Fitting a nanobody to a helix and strand of a UPF0102 protein

How does a binder hold a patch of oily side chains ringed by charges? That is the problem posed by this site on DEA97_09160, a UPF0102 protein from Bacteroidota, where a helix bearing phenylalanines lies beside a strand and a polar loop. All structures and outcomes here are computed, so any effect on binding is a prediction, not a measurement.

The target sequence is: MMNNIQLGNKGEKEAVDFLIFSGYKIIAKNWKKGKKEIDIIAKKNNTIAFIEVKTRSTDAFMDPAEAVDSKKQRNIIDAAEKYIIEKNLEEDIRFDIITLVKDSNNTRIEHYEDAFRSEPRFNHEY

The starting nanobody, our initial lead, is: DVQLQESGGGLVQAGGSLRLSCAASGSLSSLDYVGWWRQAPGKEREFVARIDRGGSTALADSVKGRFTISIDSAENTLALQMNRLKPEDTAVYYCFAIGTYSYWGQGTQVTVSS

A model of the two together, with the target as the first chain:
């Protein structure tokens, strides 16, 4: 049985393969700038998706928001903002979650598009 | 549950053509994505082409203009027409589909001689 770190690494490779097959262009994997991390950055049409990958060893249907807590969501949003500024992006932005559940000999992959959003904060512009 | 079976592989001279087929035990049109991957010796597998449920296609840049992907709904088969083949196209070609689970075929060898 793989530990959570080993499951996470394998799941990211499977998520990348799923995204490519689904028509995404992979822009970056494991993007890091300082302490900021994004699992996958991918583009389809005029949308850039910042994607968090969650791998689970058992099947339990969960709300995607429960799979990534609010602190992690904020960290991803903050990292994406830095990426957007650095690359001077003009595309539409989306935050996604991909979940993978291993079931004996099969993998169920679910892609939750627009799973969480950047909320206005009192120090952000409209 | 979906089982996929490829056919049509073989040896062909560079510049030639080959048509791969993939038969499915369930309706291909009910799947989210169906298509092809390939793997050359010593390399990671490579996306080739796919069709989504709406009929929209995507092909890898390395095969655009040379390969065509299609579904024959009447025969429930997925096809890959490969024209102007190059030695670099030599690989095992896998039929692949996404629905409730991901499904893989067994693979069919394509060898392009120079």

Residues are numbered sequentially along each chain, not by an antibody scheme. In the starting model, the nanobody's Tyr33, Trp37, Phe47, Arg50, Phe96 and Ile98 surround the target's Phe21, while its Tyr101 reaches the target's loop. Every swap below is in the nanobody.

The first mutant, Ile98 to Val with Thr100 to Leu, ranks worse. In the lead, Ile98 rests against the target's Phe18 and Phe21, while Thr100 only grazes its Arg108. Valine is a carbon shorter and may fill that space less well, but the mutant's placement is too uncertain to tell.

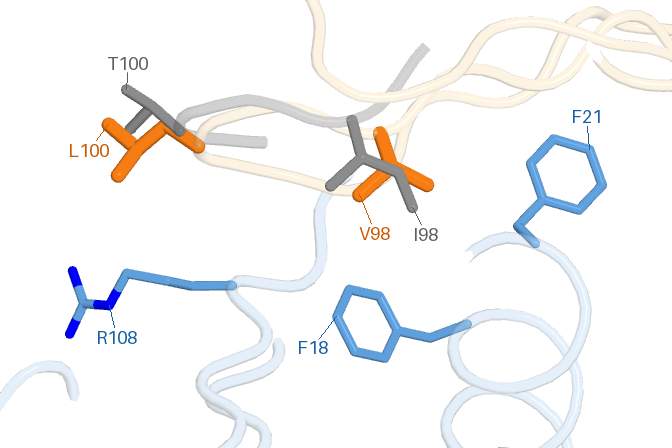
Ile98 to Val and Thr100 to Leu near target Phe18, Phe21 and Arg108, with old side chains gray, new ones orange and target residues blue. In every panel, a dashed line is a polar contact in that particular model; the text follows the consensus of the predictions, so the two can differ.

Gly35 to Pro with Phe96 to Trp ranks far worse, and no reliable complex emerges. Both original residues face the target's Phe21, the glycine only just reaching it. Proline restricts the backbone and tryptophan needs more room, so either could disturb this pocket.

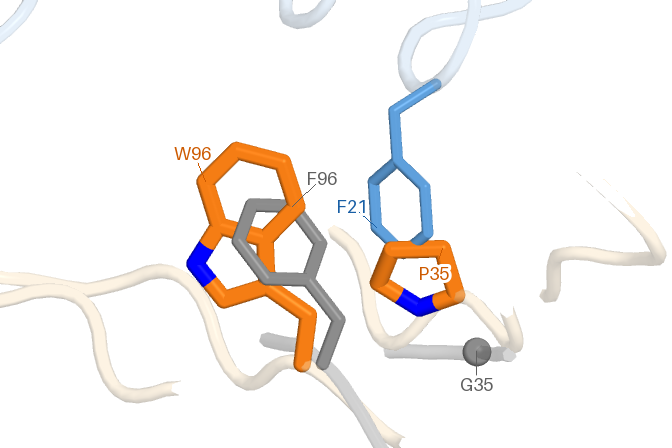
Phe96 to Trp and Gly35 to Pro, overlaid on the lead's pose by target Phe21.

Pairing Tyr33 to Asn with Arg50 to Trp gives a far worse ranking. Tyr33 covers the target's Phe21 and Ser22, and Arg50 both leans on Phe21 and hydrogen-bonds to its backbone. The new contacts are uncertain, but asparagine lacks the ring and tryptophan the flexible reach that probably serve here.

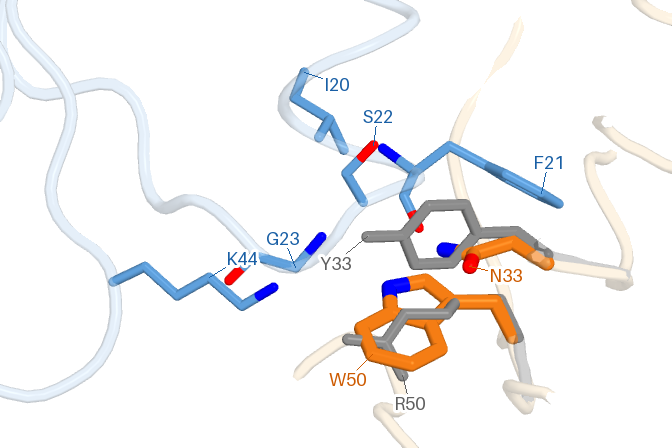
Arg50 to Trp and Tyr33 to Asn, overlaid on the lead's pose near target Phe21 and Ser22.

With Val34 to Asp and Tyr101 to Trp, the ranking is far worse. Val34 scarcely meets the target, but normally points into a nanobody's core, where charge is costly. Tryptophan also lacks the hydroxyl that Tyr101 can offer the target's Asp103. The model yields no dependable placement to test either idea.

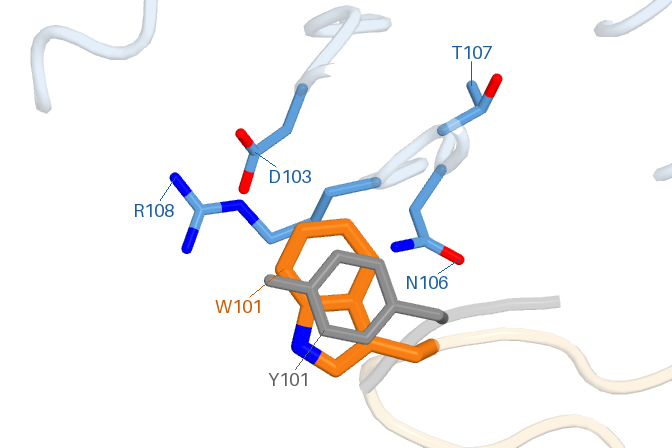
Tyr101 to Trp, overlaid on the lead's pose beside target Asp103, Asn106, Thr107 and Arg108.

Ile98 to Val returns alongside Thr100 to Arg and ranks worse, its position on the target unresolved. Arginine might repel the target's Arg108. However, the similar result with leucine suggests a shared cause, perhaps valine's shorter reach toward the phenylalanines.

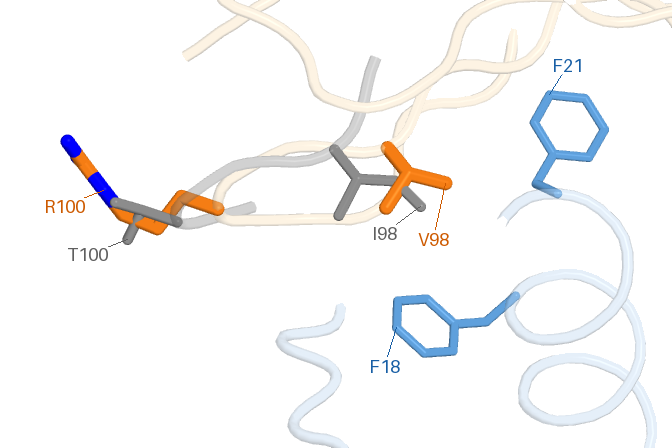
Ile98 to Val and Thr100 to Arg, with target Phe18 and Phe21.

Tyr33 to Asn, now with Thr100 to Gln, ranks far worse and cannot be placed with confidence. Both mutants carrying Asn33 fare poorly, which hints that the ring covering the target's Phe21 and Ser22 matters, though neither isolates it.

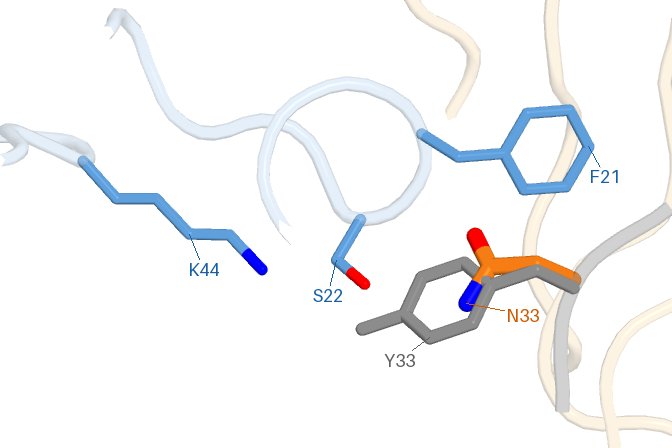
Tyr33 to Asn, overlaid on the lead's pose near target Phe21, Ser22 and Lys44.

Combining Gly35 to Trp with Ile98 to Tyr produces a far worse rank. Both swaps add bulk where the lead meets the target's Phe21. Crowding is a reasonable inference, although the modelled arrangement is unreliable.

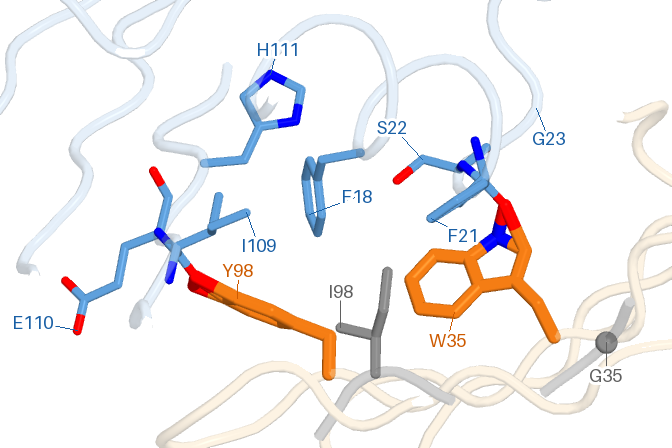
Ile98 to Tyr and Gly35 to Trp near target Phe18, Phe21 and Ile109.

Gly35 to Trp with Ile98 to Leu also ranks far worse, without a settled fit. Leucine keeps isoleucine's size, so suspicion falls on the tryptophan, which may occupy room that glycine leaves for the target's Phe21.

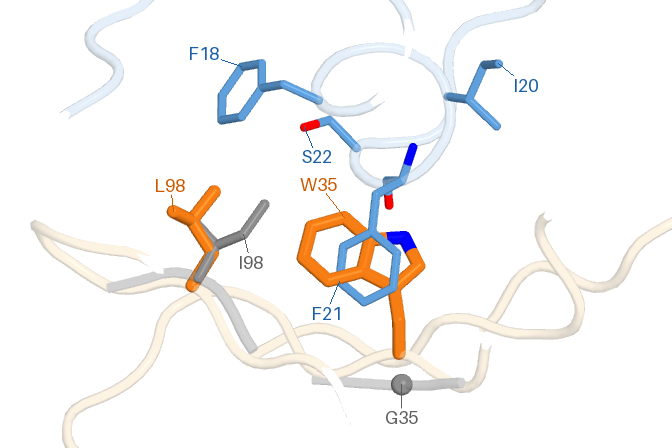
Ile98 to Leu and Gly35 to Trp, overlaid on the lead's pose by target Phe18 and Phe21.

Next, Phe96 to Ile with Ser102 to His ranks far worse. The first swap removes a flat ring from against the target's Phe21, and the second enlarges a residue that brushes its Thr107. With the new contacts in doubt, their effects cannot be separated.

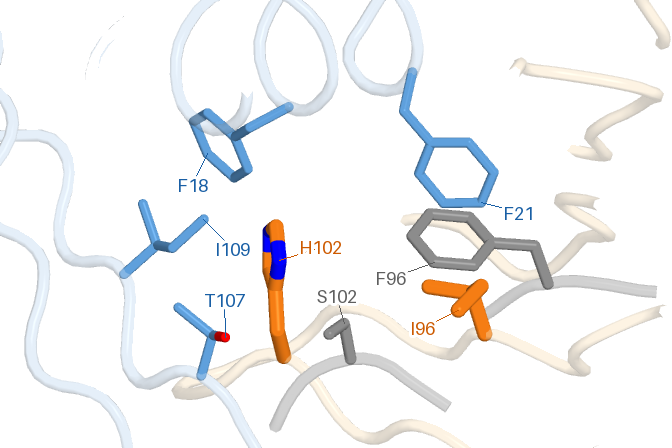
Ser102 to His and Phe96 to Ile near target Phe18, Phe21, Thr107 and Ile109.

For Val34 to Ile with Arg50 to His, the rank is far worse and the docking uncertain. Isoleucine is a modest change at a marginal contact. Histidine, much shorter than arginine, may be unable to reach the backbone of the target's Phe21.

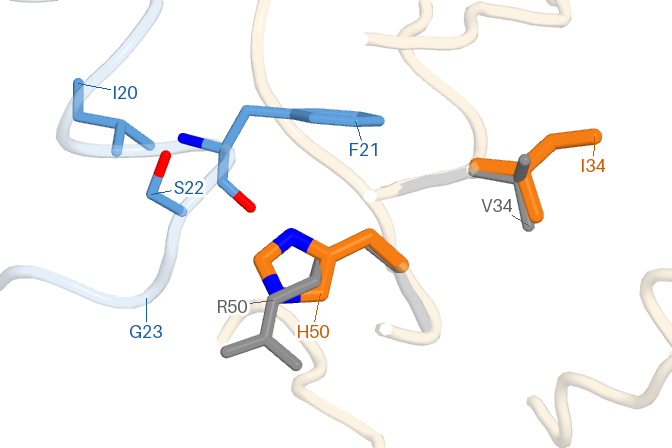
Arg50 to His and Val34 to Ile, overlaid on the lead's pose near target Ile20, Phe21 and Ser22.

Gly99 to Lys with Ser102 to Met ranks better and becomes the current lead. Where serine only skims the target's Thr107, methionine nestles among Glu14, Phe18, Thr107 and Ile109, and its backbone hydrogen-bonds to that of Thr107. The nanobody's Thr100 now lies against the target's Arg108 and bonds backbone to backbone with Ile109. A flexible, nonpolar chain seems well suited to this space between helix and strand. Position 99 makes no lasting contact before or after, but lysine could help by shaping the loop.

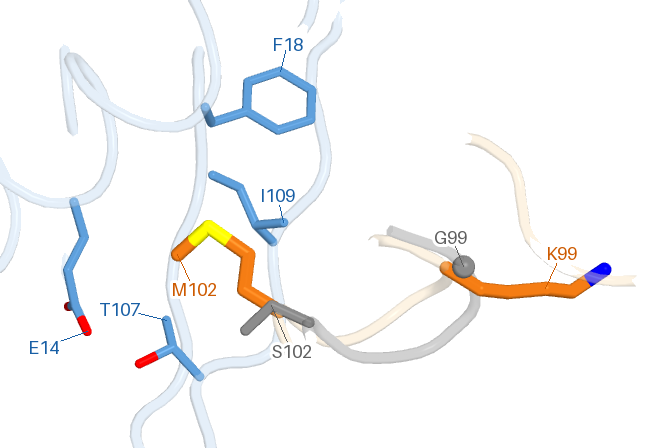
Ser102 to Met and Gly99 to Lys, with target Glu14, Phe18, Thr107 and Ile109.

Against this new lead, Gly35 to Asn with Tyr103 to Met ranks far worse, and no trustworthy complex forms. The nanobody's Tyr103 only grazes the target's Asn106. Asparagine at 35 may crowd the target's Phe21, as proposed for tryptophan.

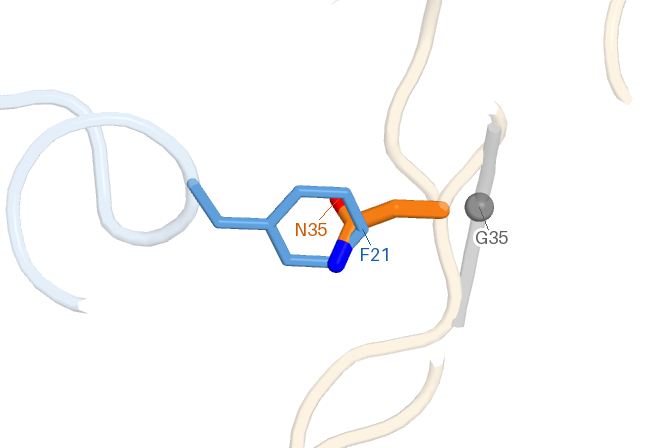
Gly35 to Asn, overlaid on the lead's pose beside target Phe21.

Phe96 to Tyr with Thr100 to Val ranks far worse as well. Tyrosine adds a hydroxyl to a ring lying on the target's Phe21, while valine removes one beside Arg108. Burying an unpaired polar group could be the cost, but the mutant's contacts cannot be established.

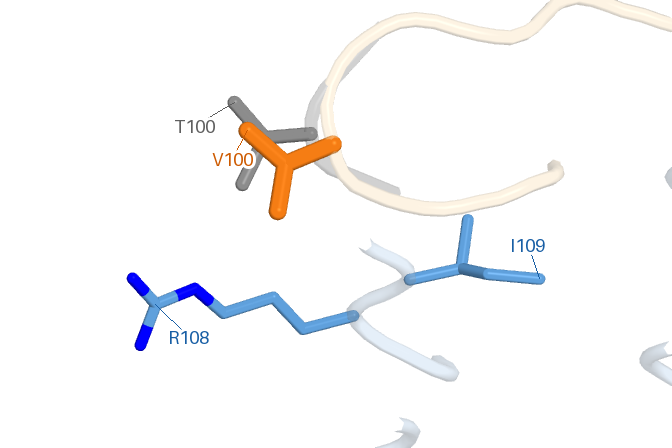
Thr100 to Val, overlaid on the lead's pose by target Arg108 and Ile109.

Ser56 to Asp with Thr100 to Gly ranks better, and both swaps pass into the current lead. Glycine gives up threonine's contact with the target's Arg108 yet keeps the backbone bond to Ile109, suggesting that the main chain is what counts here. Position 56 has no persistent contact in either form. Elsewhere, the nanobody's Arg45 no longer sits near the target's like-charged Lys13, which may help, but the contacts do not show which swap is responsible.

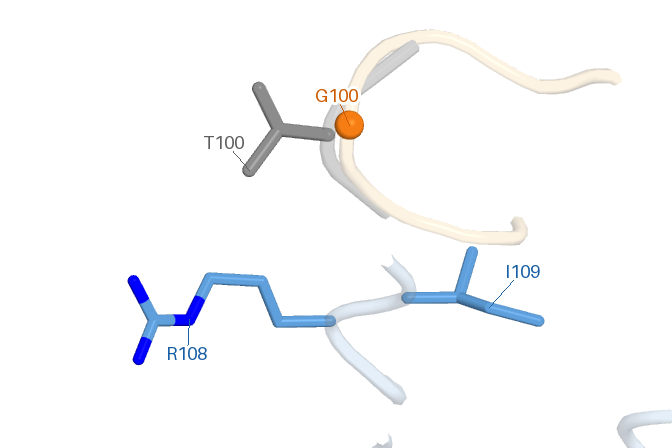
Thr100 to Gly beside target Arg108 and Ile109.

Tyr33 to Arg with Gly100 to Tyr ranks worse. Arginine still covers the target's Phe21 and Ser22 but brings positive charge near its Lys44, a plausible penalty. Tyrosine at 100 keeps the backbone bond to Ile109 and gains no contact for its bulk.

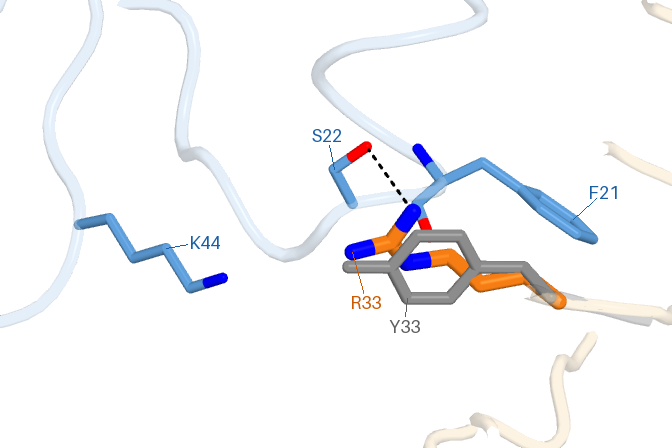
Tyr33 to Arg near target Phe21, Ser22 and Lys44.

Changing Tyr101 to Asp and Tyr103 to His makes the rank far worse. In the current lead, Tyr101 spreads across the target's Asp103, Asn106, Thr107 and Arg108, whereas aspartate reaches only Arg108. Histidine loosens the contact that the nanobody's Tyr103 now makes with Asn106, and Met102 loses the target's Glu14. Broad rings apparently suit this surface better than smaller polar groups.

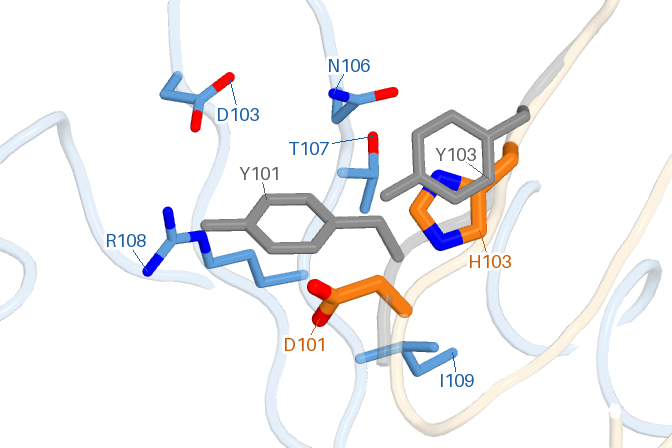
Tyr101 to Asp and Tyr103 to His, with target Asp103, Asn106, Thr107 and Arg108.

Gly100 to Lys with Tyr101 to Phe ranks worse. Phenylalanine touches the same target residues as tyrosine, and lysine preserves the backbone bond to Ile109. Lysine also lies against the positive Arg108, so repulsion is a likely cause, though the missing hydroxyl may contribute.

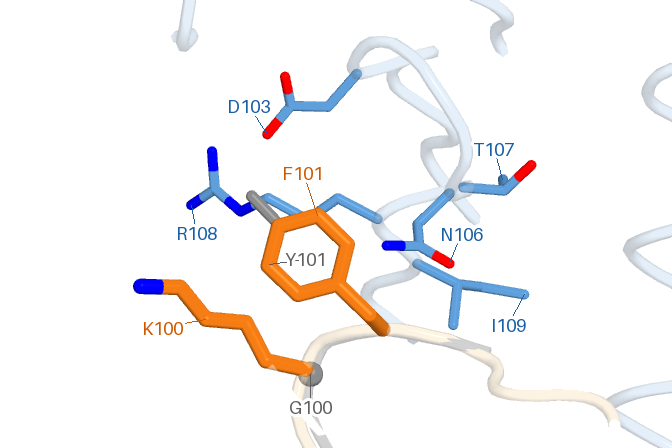
Tyr101 to Phe and Gly100 to Lys near target Asp103, Asn106, Arg108 and Ile109.

The best design overall carries Ser56 to Asp, Gly99 to Lys, Thr100 to Gly and Ser102 to Met. It ranks far better than the start, and its predicted interface is moderately confident.

Its sequence is: DVQLQESGGGLVQAGGSLRLSCAASGSLSSLDYVGWWRQAPGKEREFVARIDRGGDTALADSVKGRFTISIDSAENTLALQMNRLKPEDTAVYYCFAIKGYMYWGQGTQVTVSS

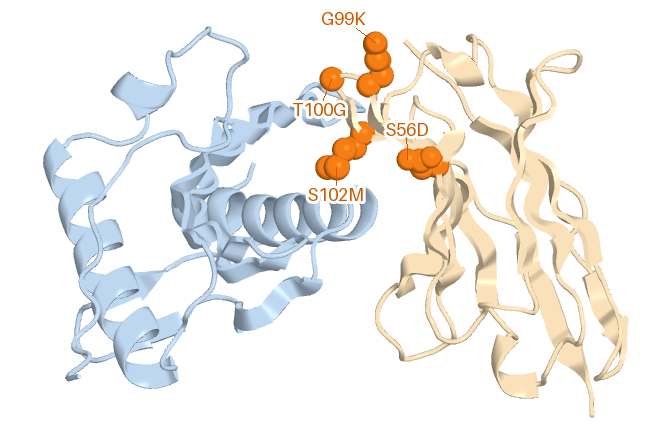
The final complex, with the target pale blue, the nanobody pale orange and side chains that differ from the start as orange spheres.

The predictions favor a close-fitting enclosure for the target's Phe21, built from the nanobody's aromatic Tyr33, Trp37, Phe47 and Phe96, nonpolar Ile98 and hydrogen-bonding Arg50, with glycine leaving room at 35. Along the target's strand, they favor backbone bonds from nanobody positions 100 and 102, with glycine at the first and a long, nonpolar methionine at the second. Tyrosines at 101 and 103 cover the target's loop. Because every swap was tested in a pair, these preferences remain inferences. The changes to avoid appear to be added bulk or lost rings around Phe21, small polar replacements for the loop-covering tyrosines, and positive charge near the target's Lys44 or Arg108.